# A nanobody on the acidic face of a Coprinopsis BTB protein

The surface this nanobody covers is rich in aspartate and glutamate, with a few hydrophobic side chains among them. It is formed by helices and neighboring loops of the target, a BTB domain-containing protein from the fungus Coprinopsis.

Target sequence: MLQVPPSKEMQLYVRDHDYHWYFLTFIVESHLFCVPKYRFVEDSDVFCERYQITDGDDEHDVQSRIPLDVGLVDFRNFLKAFYPRQRTGTLELSDAEWISVLKLSTEWFFNDLRMEAIIQLTDADIGIIER

Starting nanobody: QVQLQESGGGLEQAGDSLRLSCAASGLTFGIRRMGWFRQAPGKEREFVAYIRSSRDTTYYTNSVKGRFTISRDNAKNTVYLQMNSLKPEDTAVYYCARALYNGDPYDESYYQYWGQGTQVTVSS

This is the structural model for those sequences.
């Protein structure tokens, strides 16, 4: 979309390549999740094709809400690993939480996260892997 | 359907430069995970270069480091391989490849789509 900017608003600002975030909004059951876009876009073309998420600097913030047909607990647990809220230290998730991460990362082909979940669950006790 | 088409191959002299292009079609968004491989006559296909994401996440086989540069143009859905200081041992068919998710860029089985290849011949 080409717009003629006002002359006084001639762009003096440059978007930082690494730290100018775009966001996605997902609907999971009755919950809205507004999360950074970049890892979804960078890590799985399969996910992006499935949910029609484009790689772009579209200045019109995508306000569309993307329904995900997955469990709320599973998705919340997935996000704990995908976008951790911990500020320091090692990420600490329970086996049940890592199982959710494994389930969704496998479903959506987030392979780096899937491998991490496998490592975490393999370091746990015998009989830990759920399907 | 995703299709990859290499171009830019040819006959060069040692020390010359050549730029290969790989145009991707059938995509609904930009290119993220692309690699170049090459196969010399009588040899197995080998990894050359790989680019992932919009940042400088690039990987190169040792024999091309400092001479070859992989880059991409998302507006054109095209990945490039700039080959400088060409050597006769760079003679090969060059293939581009695309991966749909993160994995081991050195492993051919990681990539889901492959081009038909373009011949590069470097004479001494």
């Amino acid at each position: 979309m080409l717009q003629v900017p006002p002359s006084k608003e001639m762009q003096l600002y440059v978007r930082d390549h690494d730290y100018h975030w775009y966001f996605l909004t997902f609907i999971v059951e009755s919950h809205l999740f507004c999360v950074p876009k970049y890892r979804f876009v960078e890590d799985s073309d399969v996910f992006c094709e499935r949910y029609q998420i484009t790689d772009g600097d579209d200045e019109h913030d995508v306000q569309s809400r993307i329904p995900l047909d997955v469990g709320l607990v599973d998705f919340r647990n997935f996000l704990k690993a995908f976008y951790p809220r911990q500020r320091t230290g090692t990420l600490e998730l329970s086996d049940a939480e890592w199982i959710s991460v494994l389930k969704l990362s496998t479903e959506w082909f987030f392979n780096d996260l899937r491998m991490e979940a496998i490592i975490q669950l393999t370091d746990a006790d015998i009989g830990i892997i759920e399907r | 359907q995703v299709q990859l088409q290499e171009s830019g191959g040819g006959l060069e002299q040692a020390g010359d430069s050549l730029r290969l292009s790989c145009a991707a079609s059938g995509l609904t968004f930009g290119i993220r995970r692309m690699g170049w491989f090459r196969q010399a006559p009588g040899k197995e296909r080998e990894f050359v270069a790989y680019i992932r994401s919009s940042r400088d996440t690039t990987y190169y086989t040792n024999s091309v480091k400092g001479r070859f540069t992989i880059s991409r143009d998302n507006a054109k859905n095209t990945v490039y391989l700039q080959m400088n200081s060409l050597k006769p041992e760079d003679t090969a068919v060059y293939y581009c490849a695309r991966a749909l998710y993160n994995g081991d860029p050195y492993d051919e089985s990681y990539y889901q789509y492959w081009g038909q290849g373009t011949q590069v011949t470097v004479s001494s």

Residues are numbered sequentially along each chain, without an antibody numbering scheme. Every structure here, and every gain or loss, is a computational estimate rather than a measurement.

At the start, the nanobody's Arg32, Arg33 and Arg98 gather around the target's Asp45. CDR1 extends toward target Asp55, CDR2 lies by Glu42, and CDR3 reaches Phe109 and Asp112. Each variant adds one nanobody mutation to the running best and is compared with it.

## CDR1 beside Asp55 and Asp45

G30T is predicted to improve binding and becomes the running best. Gly30 only grazes the target's Asp55, whereas threonine hydrogen-bonds to it through both backbone and side chain. A small hydroxyl group suits an acidic neighbor, and the gain seems to outweigh a lost hydrogen bond between the nanobody's Asn102 and target Asp43.

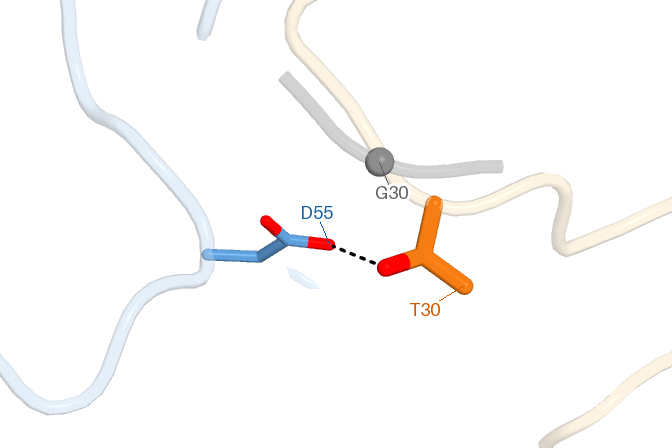
G30T beside target Asp55, with the old side chain in gray, the new one in orange and target residues in blue. Only one of the repeated predictions is pictured each time, with dashes for its possible hydrogen bonds; only those that persist from model to model count as bonds in the text.

R33K scores far below the running best. Arg33 forms a salt bridge with the target's Asp45 and a hydrogen bond to the backbone of Glu42; with lysine, the complex cannot be modelled confidently. The charge is preserved, so arginine's broad guanidinium group, able to serve both partners at once, is probably what matters.

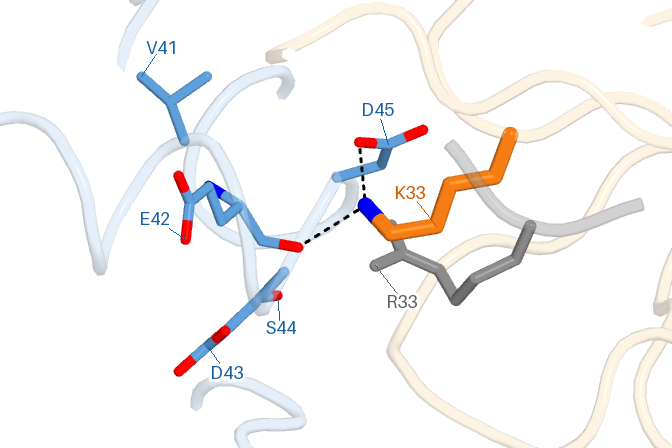
R33K with target residues Val41 through Asp45.

## CDR3 near Phe109 and Asp112

With Y101L, the modelled interface deteriorates sharply. Tyr101 rests against the target's Val46 and Phe109, and the leucine variant has no reliable placement. Leucine is hydrophobic too, but may lack the reach and flat face needed to cover this patch.

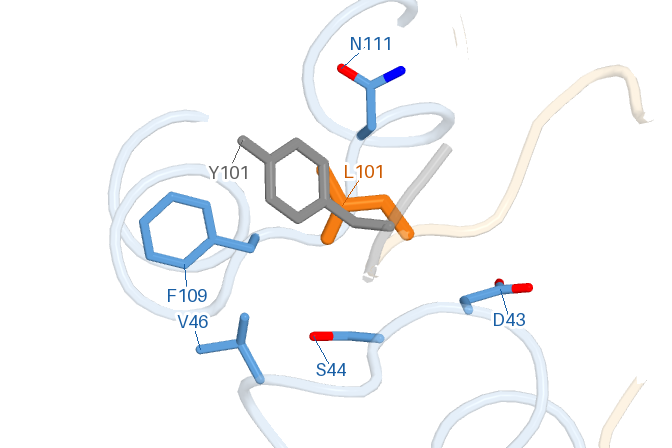
Y101L near target Val46, Phe109 and Asn111.

N102T comes out behind in the prediction. Asn102 hydrogen-bonds to the target's Asp112 and, through its own backbone, to Asn111. Threonine keeps a bond to Asp112 but trades the Asn111 bond for packing and a backbone bond with Asp43. Elsewhere in the nanobody, Tyr101 gains contact with Asn111 and Thr30 loses its backbone bond to Asp55. Asparagine's longer amide apparently fits better.

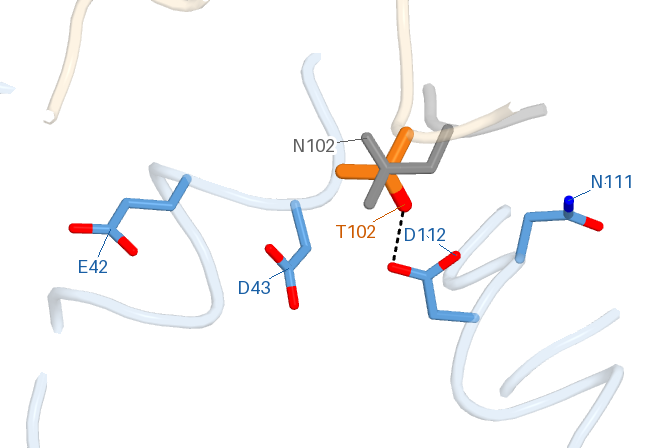
N102T among target Asp43, Asn111 and Asp112.

## CDR1 along the stretch from Cys48 to Asp55

F29N scores above the running best and takes its place. Phe29 lies against the target's Cys48 and Glu49. Asparagine instead sits against Thr54 and Asp55 and hydrogen-bonds to the backbone of Ile53 and Asp55. A loop's exposed backbone is a natural partner for an amide, which may explain why giving up a ring pays here.

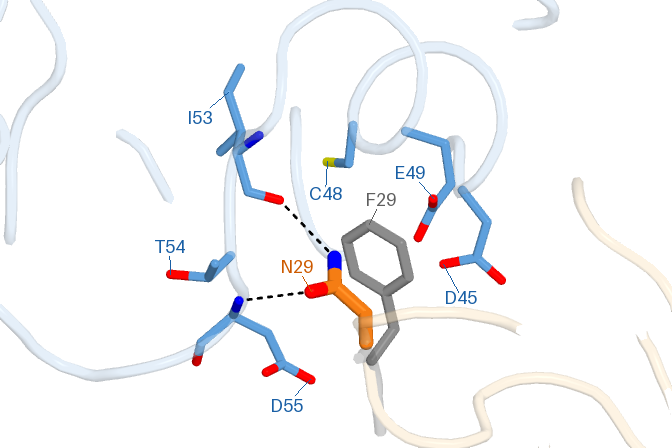
F29N with target Cys48, Glu49 and Ile53 through Asp55.

T28F is expected to be a stronger binder, and it is carried forward along with G30T and F29N. Thr28 has no lasting contact with the target, while phenylalanine spreads across Cys48, Glu49, Gln52, Ile53 and Thr54. The nanobody's Thr30 also settles against Asp55. The new ring covers surface that Phe29 vacated, so CDR1 now has both aromatic packing and backbone hydrogen bonds.

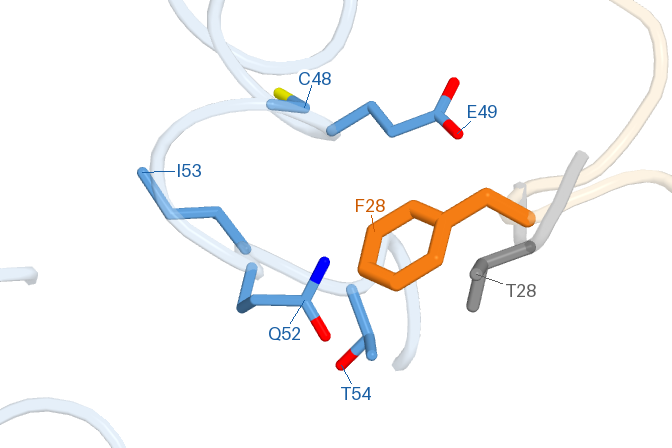
T28F against target Cys48, Glu49, Gln52, Ile53 and Thr54.

## The two flanks, at Asn111 and Glu49

G103P is predicted to impair binding severely. Gly103 merely brushes the target's Asn111, so lost contacts hardly explain why the proline variant yields no trustworthy complex. Proline restricts the backbone and may deny CDR3 a shape that glycine allows.

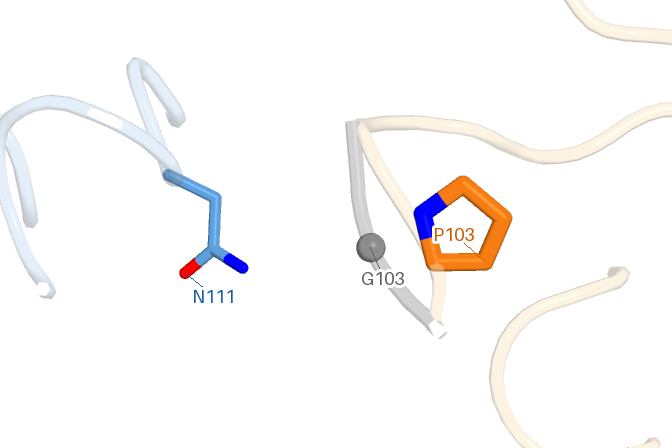
G103P near target Asn111, with the variant overlaid on the earlier design's pose.

F28L falls far behind in the prediction. Of the target surface that Phe28 covers, leucine retains only Glu49. The nanobody shifts, and its Thr30 no longer leans on Asp55. This patch appears to need the breadth of a ring as well as hydrophobicity.

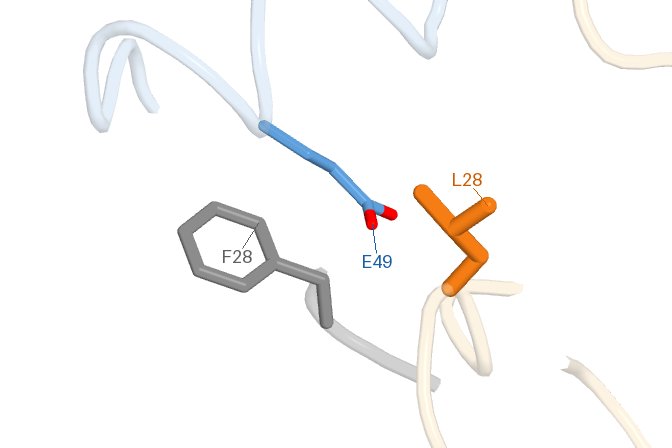
F28L beside target Glu49, with the old binder overlaid on the new pose.

## Around Glu42, Asp45 and Val46

R33K, now tried with Phe28 and Asn29 in place, again scores far below the running best. No dependable model emerges once Arg33's links to the target's Asp45 and Glu42 backbone are disturbed. The added CDR1 contacts do not appear to compensate.

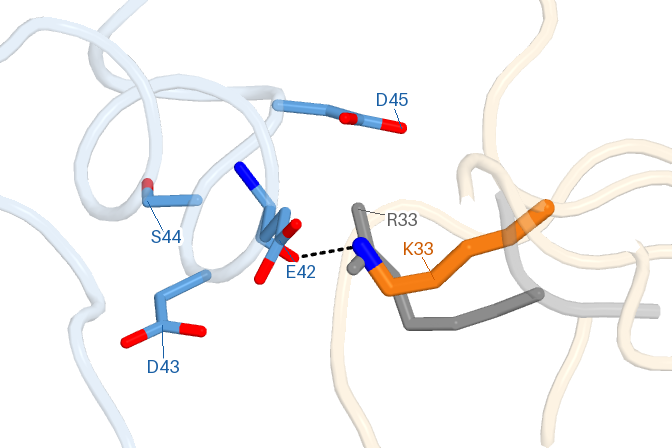
R33K with target Glu42, Asp43, Ser44 and Asp45.

A99R is expected to be a much weaker binder. Ala99 makes only glancing contact with the target's Asp45, and arginine leaves the docking uncertain. Positive charge looks attractive on this surface, but such a long side chain may crowd the base of CDR3. The contacts alone do not settle the cause.

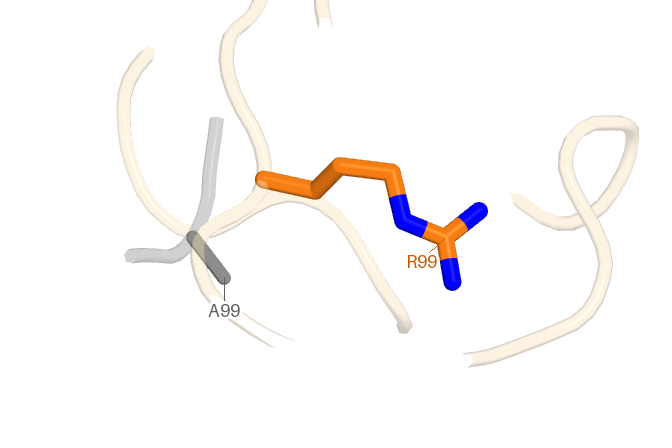
A99R, with no target residue close enough to be drawn.

The modelled interface also deteriorates greatly with S54Y. The nanobody's Ser54, in CDR2, sits against target Glu42, and the tyrosine variant cannot be positioned with confidence. There may simply be no room for a ring.

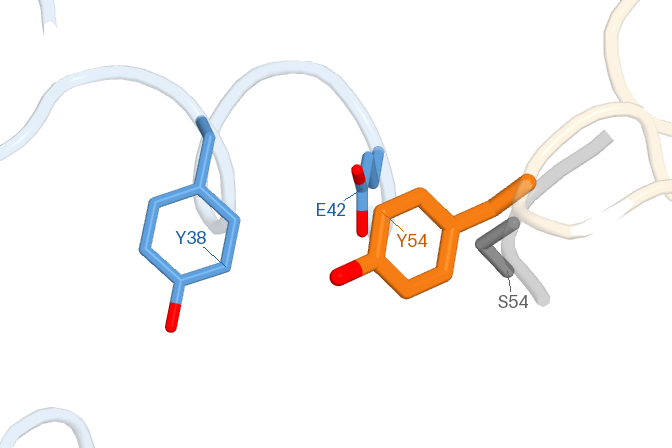
S54Y near target Tyr38 and Glu42, with the variant overlaid on the earlier design's pose.

L100Q comes out far behind in the prediction. Leu100 nestles against the target's Asp45 and Val46 and shares a backbone-to-backbone hydrogen bond with Asp45. Glutamine could in principle keep that bond, yet no convincing complex results, which suggests that the nonpolar side chain matters.

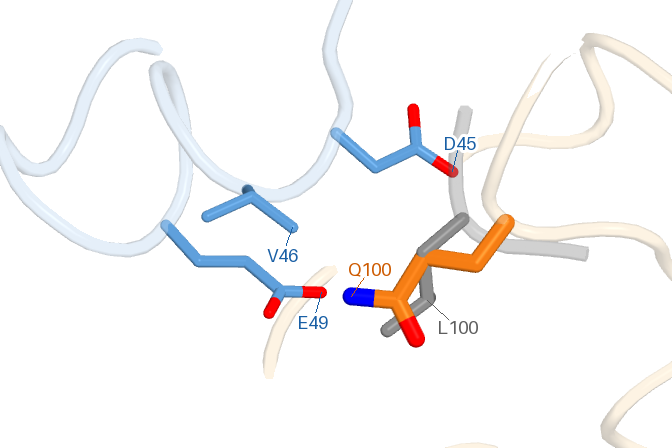
L100Q near target Asp45, Val46 and Glu49.

L100D likewise scores far below the running best, with no reliable binding arrangement. Aspartate removes leucine's hydrophobic surface and would put a negative charge beside the target's Asp45. Since neutral glutamine also fares badly, lost packing is the likelier common cause.

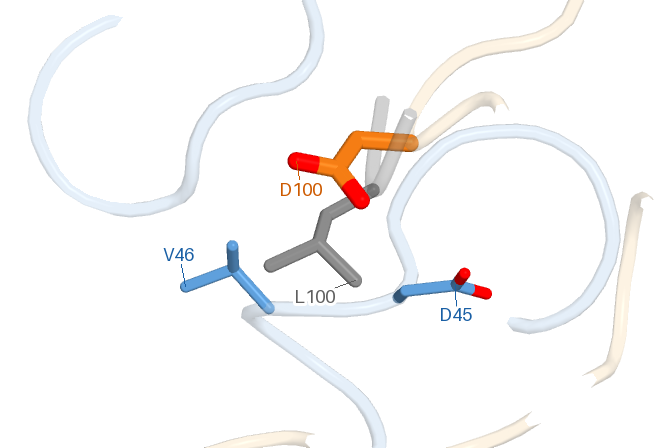
L100D beside target Asp45 and Val46.

R98L is predicted to impair binding, though less drastically. Arg98's salt bridge to the target's Asp45 disappears, and leucine finds no consistent contact. The nanobody's Arg32 picks up a bridge to Asp45 and its Arg52 one to Asp43, perhaps cushioning the loss. However, Phe28 slips off target Cys48 and Glu49, and Thr30 stops packing against Asp55, so Arg98 may also help seat CDR1.

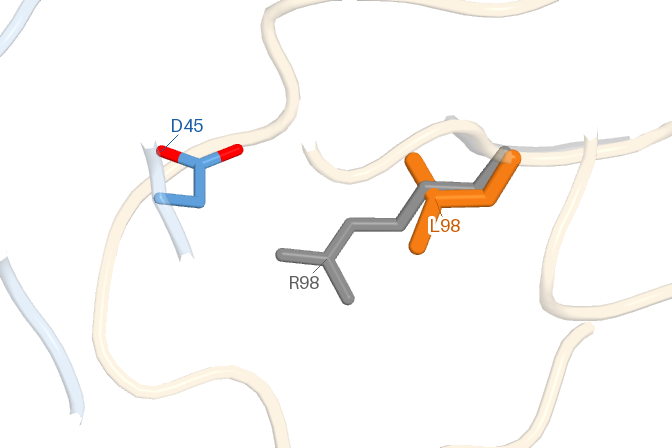
R98L near target Asp45.

## The acids Asp43, Asp45 and Asp112

With N102D, the modelled interface deteriorates badly. In place of Asn102's neutral contacts with the target's Asn111 and Asp112, aspartate packs against Asp43, Asn111 and Asp112 and hydrogen-bonds to their backbones. The nanobody's Tyr101 gains contact with Asn111 too. But the new carboxylate lies close to those of Asp43 and Asp112, and repulsion probably outweighs the extra contacts.

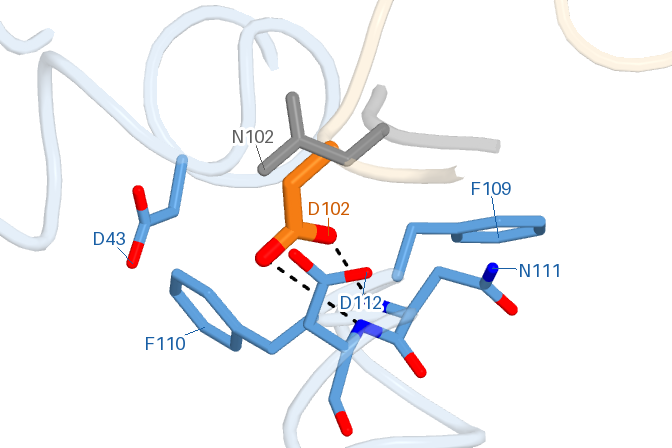
N102D among target Asp43, Phe109, Asn111 and Asp112.

N102Y is expected to bind much more weakly. Asn102's hydrogen bonds to the target's Asn111 and Asp112 have no identifiable replacement, because the complex is too uncertain to read. Tyrosine can donate a hydrogen bond, but is likely too bulky for this spot.

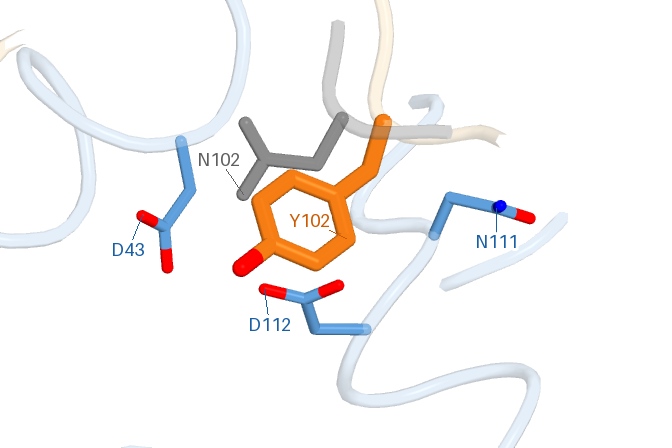
N102Y near target Asp43, Asn111 and Asp112, with the variant overlaid on the earlier design's pose.

R33D scores far below the running best and gives no credible docked model. Where Arg33 bridges to the target's Asp45 and bonds to the Glu42 backbone, aspartate can do neither and would face like charges. As with lysine, losing the guanidinium group may be reason enough.

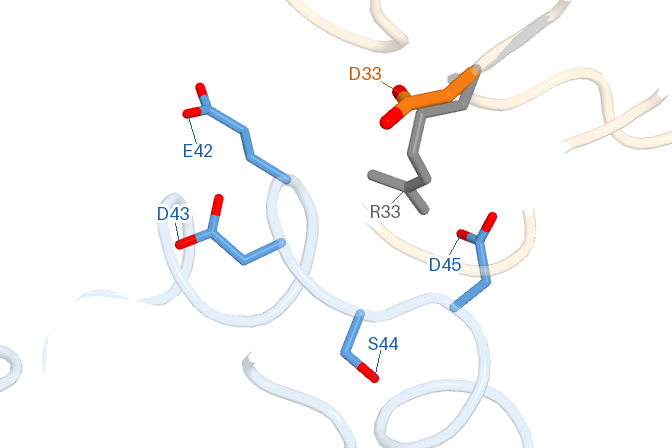
R33D near target Glu42 through Asp45, with the variant overlaid on the earlier design's pose.

N102R is predicted to impair binding heavily. Arginine might seem a good match for the target's Asp112, which Asn102 hydrogen-bonds to, but the nanobody finds no well-defined position. Taken with threonine, aspartate and tyrosine, this suggests that the site needs asparagine's particular size and neutral amide.

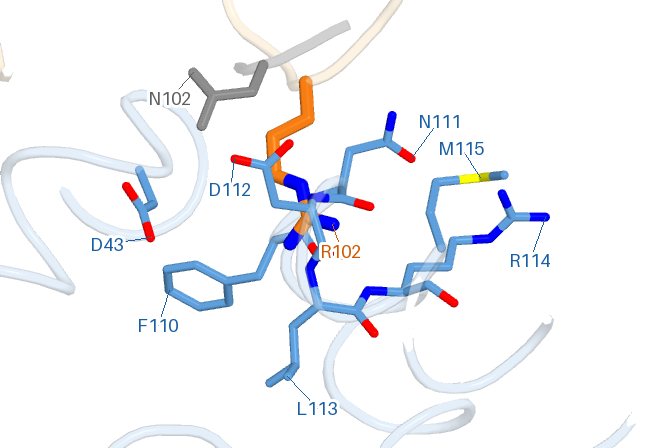
N102R near target Asp43 and Phe110 through Met115, with the variant overlaid on the earlier design's pose.

## The resulting complex

The best design overall combines T28F, F29N and G30T, all in CDR1. It scores far above the starting nanobody, and its interface is predicted with confidence.

Final nanobody: QVQLQESGGGLEQAGDSLRLSCAASGLFNTIRRMGWFRQAPGKEREFVAYIRSSRDTTYYTNSVKGRFTISRDNAKNTVYLQMNSLKPEDTAVYYCARALYNGDPYDESYYQYWGQGTQVTVSS

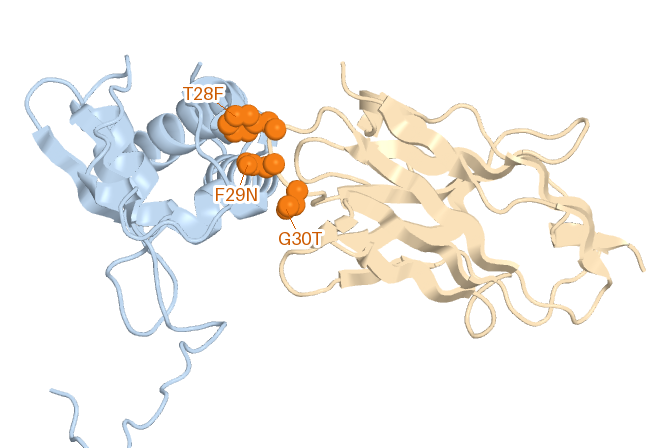
The whole final complex, with the target in pale blue, the nanobody in pale orange and side chains that differ from the start as orange spheres.

## What this target wants from a binder

At the center, the predictions favor arginines at nanobody positions 33 and 98, paired with the target's Asp45. Beside them, hydrophobic Leu100 and aromatic Tyr101 cover target Val46 and Phe109. In the final model, the nanobody's Arg32 and Arg52 also bridge to target Asp55 and Asp112, though neither arginine was varied.

On one flank, the predictions favor a broad aromatic ring at nanobody position 28, with asparagine at 29 and threonine at 30 to hydrogen-bond to the target's Ile53 to Asp55 loop. On the other, they favor a compact, neutral asparagine at 102 against target Asn111 and Asp112.

The modelled results argue against acidic side chains at nanobody positions 33, 100 and 102, bulky ones at 54, 99 and 102, and proline at 103. They also discourage swaps that only look conservative, such as lysine for Arg33 or leucine for either aromatic ring. Even on so acidic a surface, positive charge is predicted to help only where the side chain's shape fits.